A binder at this site on haloacid dehalogenase faces a mixed chemical problem: hydrophobic side chains lie near helices studded with both acids and bases. Covering the former releases water, while covering a charge costs energy unless a partner replaces the water it loses.

The target sequence is: MEIKGTVAFDIIGTCFSLEKPRQSLISLGAPAHSLELWFAQSLRDAFALSYAGGYQPLIEVLAAELPRTMKLLGITAERTQLEKAIASVSELELQPGALPAFQSLIDAGWRIVALTNGSEHSTRQLLERAEAIDYFSSIFSCDATFQN

The starting antibody Fv is: VH: EVQLVESGAEVKKPGASVKVSCKASGYTPRYYYTHWVRQAPGQRLEWMGWINSEVGQTKYSQKFQDRVTITRDTSASTAYMELSSLRSEDTAIYYCARESTARLLKGLFGEAEYSFYWGQGTLVTVSS VL: QSALTQPASVSGSPGQSITISCTGTSSDVGDDDYVSWFQQHPGKAPKLMLYDVSNRPSGVSSRFSGSKSGNTASLTISGLQAEDEADYYCSSYISFDILVFGGGTKLTVL

This is the structural model for those sequences.
């Protein structure tokens, strides 16, 4: 079968839903857009750490930023609520319709690659658990870019 | 290697206050809780309270809430416990302990491992 | 502060297995999985042996295992060795914010 071209999928937020983390923040009393604020602040800190020659897994950066983000929004949360919200970013689920879409593209002769803000290793594991890994020819990780 | 080093032993008179410090080295997590736990001679472990590293929130045991103050200096990786209005029954070893907030989280953004490290303990003796 | 109930002492011979119990209520043991176990040798600080009922931190021997049934958590030490002789404390969180300890169990290895 002749390859028509390559389709790149943004794994986080497009293929895998961020609704579990969003609902965890809403249950803390935060507005729905607080997810984007939390992630943006975390990415900013991850960039700063990488530029200065330091490194932490993004989950550690997210964990440290959540109480700061909640304080910025004027939200008081109990310790276990914060920890549950942090843990939810490890519980992402594939969007409904993602597997049929991958299959349709493959059947139509397209190659599929993954773009990810996570590590290549963790993204591979996530795709394997979702039984989606075999659709992807390559994984391109921004995390590798941050590590110098 | 993670080490929590507490300040040296103290001898106090009844009615005085004591402030114990706990400095960490080799500890990498940014978001953690520092606990203070005491143990009177031959007695059980007794939790006094915790302080959160990022925003300085505290929780205290009801037994101690009127006499204990826990503070921190995150830039120095140091926590402090001050106990006021000392009595002879406050004679004990005072431990700090640092608990990471990350559980065994596995996912897209990496993994974090749980830890709970203890200081060596500080003997506080209250006698006339 | 409430206490979790542990036996005052247990004993065993080298090579045997022993179990130490930690009994509380539904609100501190039964409903959630926040039980931890600490080992304390005489004159030393405690050391974490298990957390979240059954999880072993890196560097802790696989001879230590944990379980929970109802309102009782258990620490099991297999293949007892002389260095296992120590005090053992369970802990759990009440209301997710307040840490409570058991009374401690003295393990003697005969």
């Amino acid at each position: 079968m002749e390859i028509k071209g390559t389709v790149a999928f943004d794994i986080i937020g497009t293929c895998f839903s961020l609704e579990k983390p969003r609902q965890s923040l809403i249950s803390l009393g935060a507005p729905a857009h607080s997810l984007e604020l939390w992630f943006a602040q975390s990415l900013r800190d991850a960039f700063a750490l990488s530029y200065a020659g330091g490194y932490q897994p993004l989950i550690e950066v997210l964990a440290a930023e959540l109480p700061r983000t909640m304080k910025l929004l004027g939200i008081t949360a109990e310790r276990t609520q914060l920890e549950k919200a942090i843990a939810s970013v490890s519980e992402l689920e594939l969007q409904p319709g993602a597997l049929p879409a991958f299959q349709s593209l493959i059947d139509a002769g397209w190659r599929i690659v993954a773009l990810t803000n996570g590590s290549e290793h963790s993204t591979r594991q996530l795709l394997e658990r979702a039984e989606a890994i075999d659709y992807f020819s390559s994984i391109f990780s921004c995390d590798a870019t941050f590590q110098n | 290697e993670v080490q929590l080093v507490e300040s040296g032993a103290e001898v106090k008179k009844p009615g005085a206050s004591v402030k114990v410090s706990c400095k960490a080295s080799g500890y990498t997590p940014r978001y953690y809780y520092t606990h203070w736990v005491r143990q009177a001679p031959g007695q059980r472990l007794e939790w006094m309270g915790w302080i959160n590293s990022e925003v300085g929130q505290t929780k205290y045991s009801q037994k101690f809430q009127d006499r204990v103050t826990i503070t921190r200096d995150t830039s120095a990786s140091t926590a402090y416990m001050e106990l006021s209005s000392l009595r002879s029954e406050d004679t004990a070893i005072y431990y700090c302990a640092r608990e990471s907030t990350a559980r065994l989280l596995k996912g897209l953004f990496g993994e974090a491992e749980y830890s709970f490290y203890w200081g060596q303990g500080t003997l506080v003796t209250v006698s006339s | 502060q409430s206490a979790l109930t542990q036996p005052a002492s247990v004993s065993g011979s080298p090579g045997q297995s022993i179990t130490i119990s930690c009994t509380g209520t539904s609100s501190d043991v039964g409903d959630d999985d926040y039980v931890s176990w600490f080992q304390q040798h005489p004159g030393k600080a405690p050391k974490l042996m298990l957390y979240d009922v059954s999880n072993r931190p890196s560097g802790v021997s696989s001879r230590f295992s944990g379980s929970k049934s109802g309102n009782t958590a258990s620490l099991t030490i297999s293949g007892l060795q002389a260095e296992d002789e120590a005090d053992y404390y369970c802990s759990s969180y009440i209301s997710f914010d307040i840490l409570v300890f058991g009374g401690g169990t003295k393990l003697t290895v005969l």

Each chain is numbered sequentially, not by an antibody convention. Binder residues carry the label VH or VL, and unlabelled residues belong to the target. Every structure and effect on binding described here is computed rather than measured.

In the starting design, which serves as the current lead, CDR-H3 sets VH L108 against I12 and L126, and VH F109 among F39, L58, I59, L62 and V89. Elsewhere, VH E54 pairs with R68 and VH E99 with R79.

The first candidate, VH G107Y + VH G110F, ranks far lower. In the lead, the backbone of VH G107 hydrogen-bonds to S122, and VH G110 grazes I59 and S122. The candidate cannot be placed reliably on the target. These glycines may let the loop turn where rings would not fit.

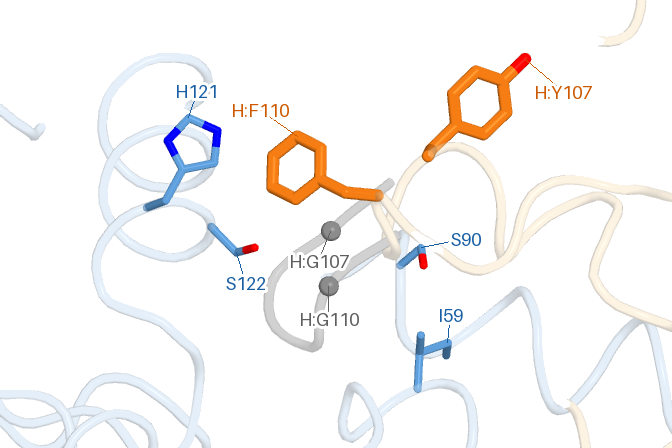
VH G107Y + VH G110F is overlaid on the earlier pose near I59 and S122, with old side chains gray, new ones orange and target residues blue. In every panel, a dashed line is a polar contact in that particular model; a bond that most other predictions lack is treated as absent in the text.

VH Y31I + VH Y33D + VL F96A is predicted to impair binding severely. Three aromatic contacts are given up: VH Y31 against A63, A64, P67 and I86, VH Y33 against R79, and VL F96 against T80. No dependable complex emerges to show which loss matters.

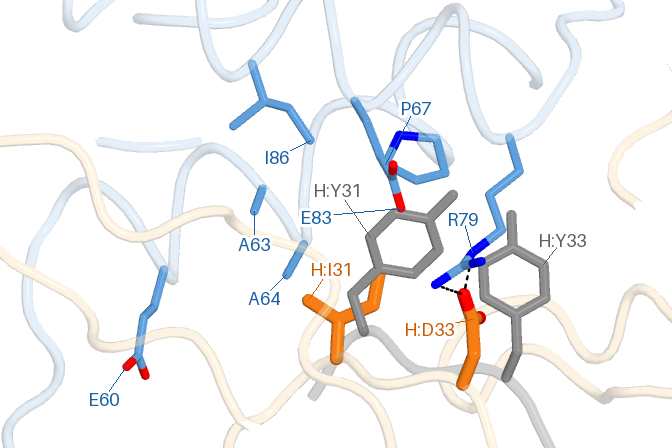
VH Y31I + VH Y33D is shown near A64, P67 and R79.

VH L108F + VL F96S + VL D97G is computed to be favorable and becomes the current lead. VH F108 keeps the leucine's neighbors, reaches T116 and N117, and takes over the backbone hydrogen bond to S122 from VH G107. In CDR-L3, VL S96 gives up packing against T80, while VL G97 removes an acid from beside E78. That glutamate now pairs with VH K59, and VL Y34 covers T80. Fuller packing and relief of repulsion could both contribute.

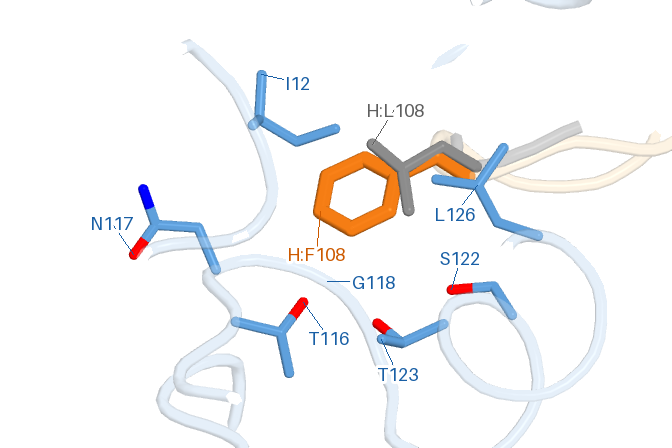
VH L108F is shown among I12, T116, N117 and L126.

VH G110I + VL S95Y is expected to hurt badly. The new tyrosine preserves a backbone hydrogen bond to T80. The isoleucine, however, rests on H121, whereas glycine only brushed I59. The binder shifts, VH F108 leaves I12, and VH R103 loses a salt bridge to E83. Added bulk in CDR-H3 may be displacing the loop.

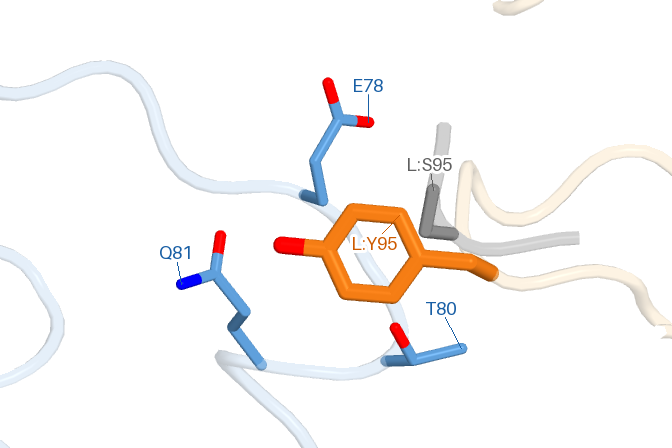
VL S95Y is shown beside E78, T80 and Q81.

With VH S100W + VH G110V, the design ranks lower. Tryptophan trades the serine's faint contact with R79 for packing against E60, while valine merely skims Q125. VH F108 moves from I12 and G118 to S90, again suggesting that a side chain at VH 110 unseats the nearby ring.

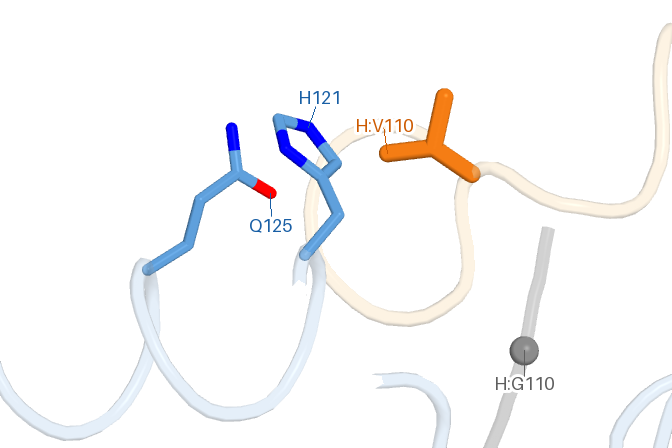
VH G110V appears near H121 and Q125, with the old binder overlaid on the new pose.

VH E54L + VH S100G + VH F109D is computed to be highly unfavorable. VH S100 had little contact to lose, but leucine cannot keep the salt bridge to R68, and aspartate would bury a charge in the hydrophobic pocket around VH F109. Either could explain why no credible binding mode appears.

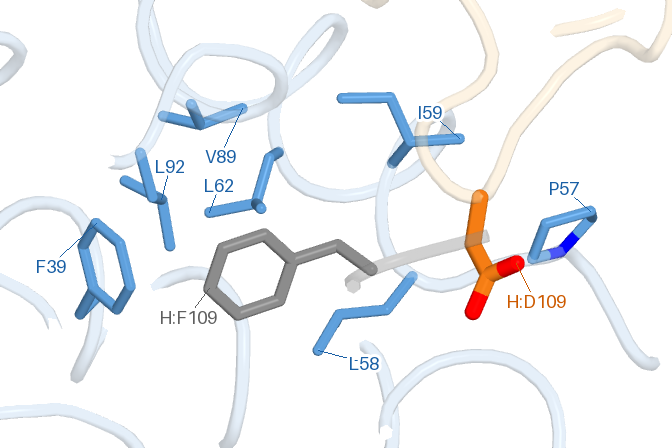
VH F109D is overlaid on the earlier pose among F39, L58, L62 and V89.

VH E54H + VH E111D is predicted to improve binding, and both substitutions are carried forward. In CDR-H2, histidine replaces the salt bridge to R68 with hydrogen bonds to both E65 and R68. Able to donate and accept hydrogen bonds, it may suit this acid-base pair better than glutamate does. VH D111 remains peripheral, and VH T101 gains contact with A64, although VH R30 loses its salt bridge to D45.

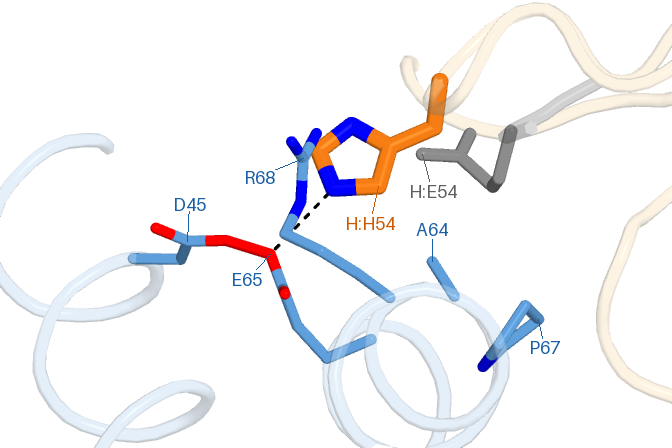
VH E54H is shown with A64, E65 and R68.

VH T101G + VH A102V + VH L105I leaves the ranking about unchanged, so the lead stays. Glycine gives up packing against A63 and A64, valine leaves E60, and isoleucine keeps I59 but loses A87. VH Y31 gains contact with A63, perhaps compensating in part.

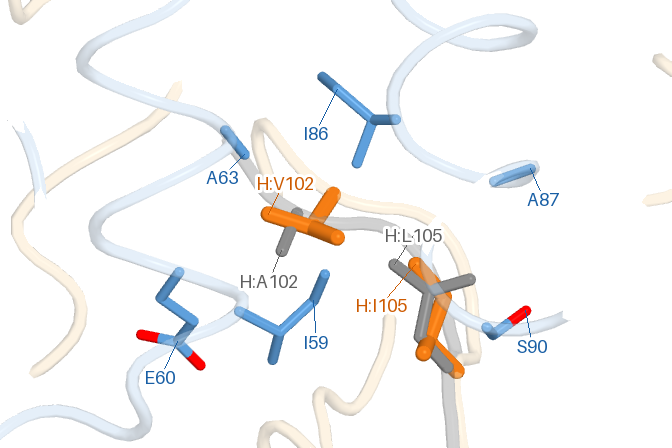
VH L105I + VH A102V is shown near I59, E60, A63 and A87.

VH H54R + VH A102R is predicted to be very harmful. VH R54 forms salt bridges with D45 and E65, but puts positive charge beside R68, formerly a hydrogen-bond partner. VH R102 loses the alanine's contact with E60 and scarcely reaches E83. Repulsion and lost packing may outweigh the new ion pairs.

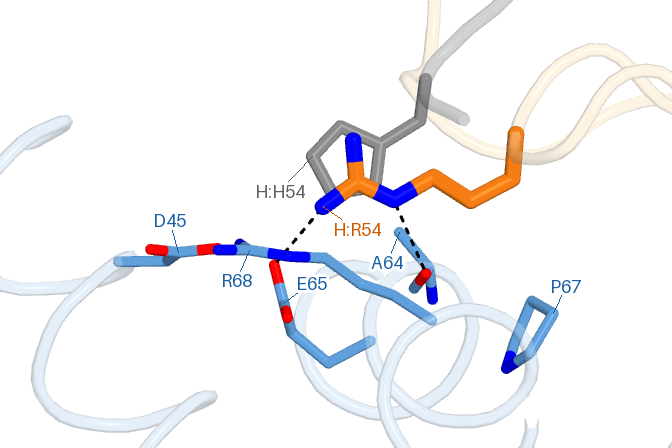
VH H54R is shown with D45, E65 and R68.

VH P29F + VH T101H + VH D111E is predicted to be harmless, but offers no clear gain and is not kept. Histidine lies against A63 and A64 as threonine did, VH F29 finds no lasting partner, and the acid at VH 111 stays marginal. New hydrogen bonds from VH Y32 to Q56 and from the VH V55 backbone to K71 bring no evident net benefit.

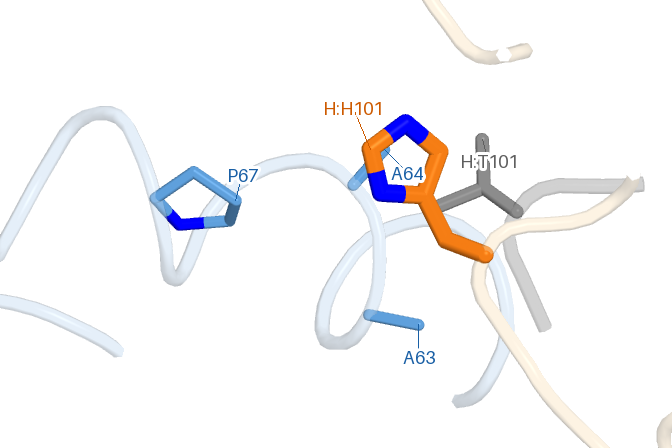
VH T101H is shown beside A63, A64 and P67.

The pair VH F109A + VH D111E ranks far lower. Alanine removes the ring lodged among F39, L58, I59, L62, V89 and L92, and the binder's placement becomes uncertain. Since the preceding candidate tolerates VH D111E, an emptied pocket is the likelier cause.

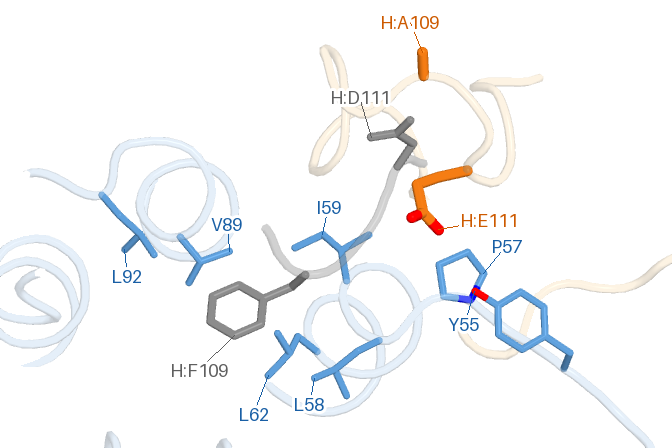
VH F109A + VH D111E is overlaid on the earlier pose near P57, L58, L62 and V89.

VH F109L + VH G110Q + VL G97E is expected to hurt greatly. No trustworthy complex results, and each substitution is suspect. Leucine may underfill the pocket, glutamine replaces the glycine beside P57 and I59, and glutamate returns an acid to the neighborhood of E78.

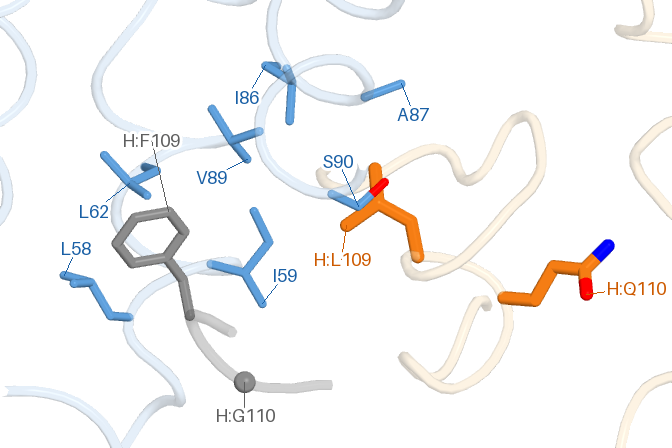
VH F109L + VH G110Q is overlaid on the earlier pose near L58, I59, L62 and V89.

VH Y31R + VH H35Y + VH L105I is computed to be strongly unfavorable. Arginine retains contact with A64 but not V61, and isoleucine again loses A87, a change tolerated earlier. VH Y35 gains a hydrogen bond to R79, yet VH W50 parts from that arginine and VH K59 from E78. The CDR-H1 substitutions may disrupt more than they add.

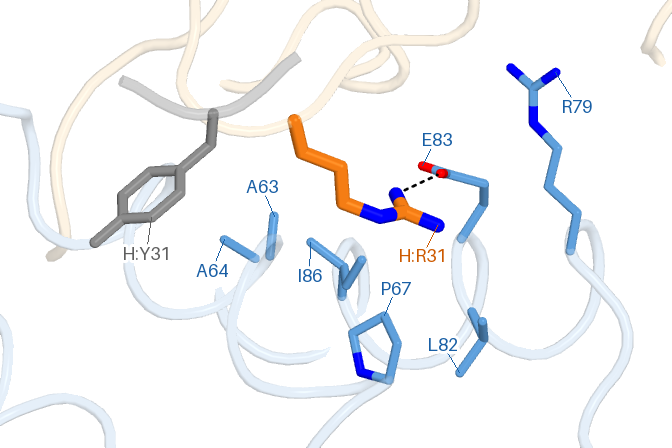
VH Y31R is shown near A63, A64, P67 and E83.

VH P29F + VL D32Q + VL Y93L ranks higher and becomes the current lead. VL L93 surrenders a hydrogen bond to R79 but lies against both R79 and T80. VL Q32 loses the salt bridge to K84, and VH F29 again has no steady partner. Meanwhile, VH Y31 and VH Y32 gain hydrogen bonds to D45 and Q56, respectively, and VL Y34 settles against E83. The benefit may therefore be indirect, and it cannot be assigned to one substitution.

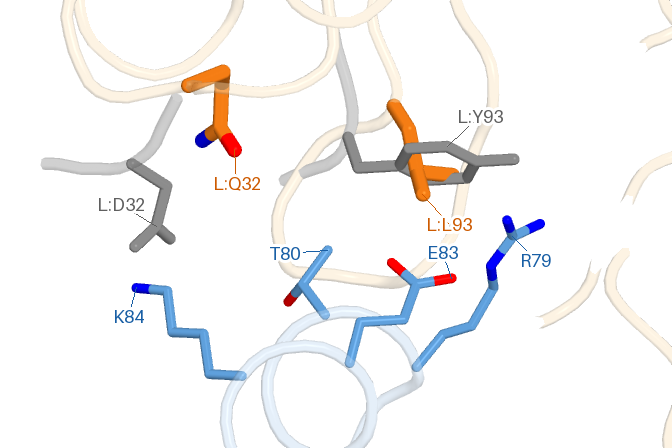
VL Y93L + VL D32Q is shown with R79, T80, E83 and K84.

VH A102V + VL I94T is computed to be roughly neutral and is not adopted. Valine firms up a faint contact with A63, threonine only grazes T80 as isoleucine did, and VL Y34 loses contact with E83. These small changes may cancel.

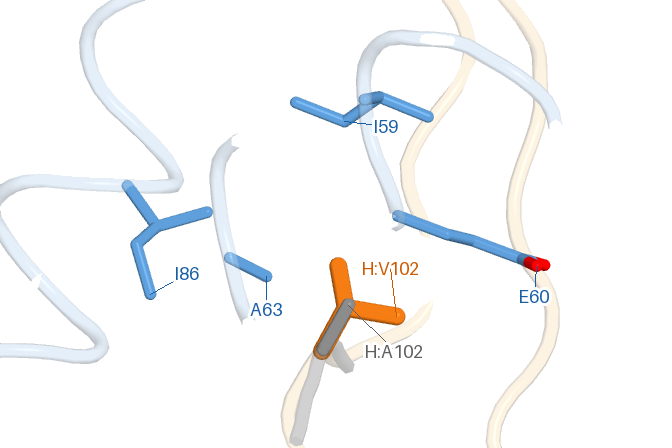
VH A102V is shown near I59, E60 and A63.

The best design thus carries VH P29F + VH E54H + VH L108F + VH E111D + VL D32Q + VL Y93L + VL F96S + VL D97G. It ranks far higher than the start, and its interface is modelled with moderate confidence.

Its sequence is: VH: EVQLVESGAEVKKPGASVKVSCKASGYTFRYYYTHWVRQAPGQRLEWMGWINSHVGQTKYSQKFQDRVTITRDTSASTAYMELSSLRSEDTAIYYCARESTARLLKGFFGDAEYSFYWGQGTLVTVSS VL: QSALTQPASVSGSPGQSITISCTGTSSDVGDQDYVSWFQQHPGKAPKLMLYDVSNRPSGVSSRFSGSKSGNTASLTISGLQAEDEADYYCSSLISSGILVFGGGTKLTVL

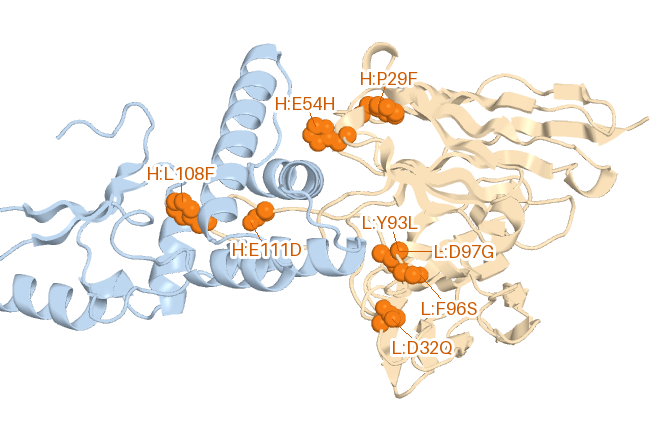
The final complex shows the target in pale blue and the binder in pale orange, with substituted side chains as orange spheres.

For this target, the predictions favor a CDR-H3 with two phenylalanines: VH F108 against I12, T123 and L126, and VH F109 in the pocket of F39, L58, L62, V89 and L92. They also favor keeping the flanking VH G107 and VH G110, since every candidate replacing either ranks lower, though always alongside another substitution.

Around that core, the preferred design has a tyrosine at VH 31 over V61 and A64, a hydrogen-bonding histidine at VH 54 beside E65 and R68, and compact, uncharged residues at VL 96 and VL 97. VH K59 supplies a base for E78, and VH E99 an acid for R79, which VH Y33, VH W50 and VL L93 surround. The predictions argue against shrinking or charging VH F109, adding bulk at the loop's glycines, and placing like charges beside R68 or E78, and they give little reason to trade existing packing for an extra salt bridge.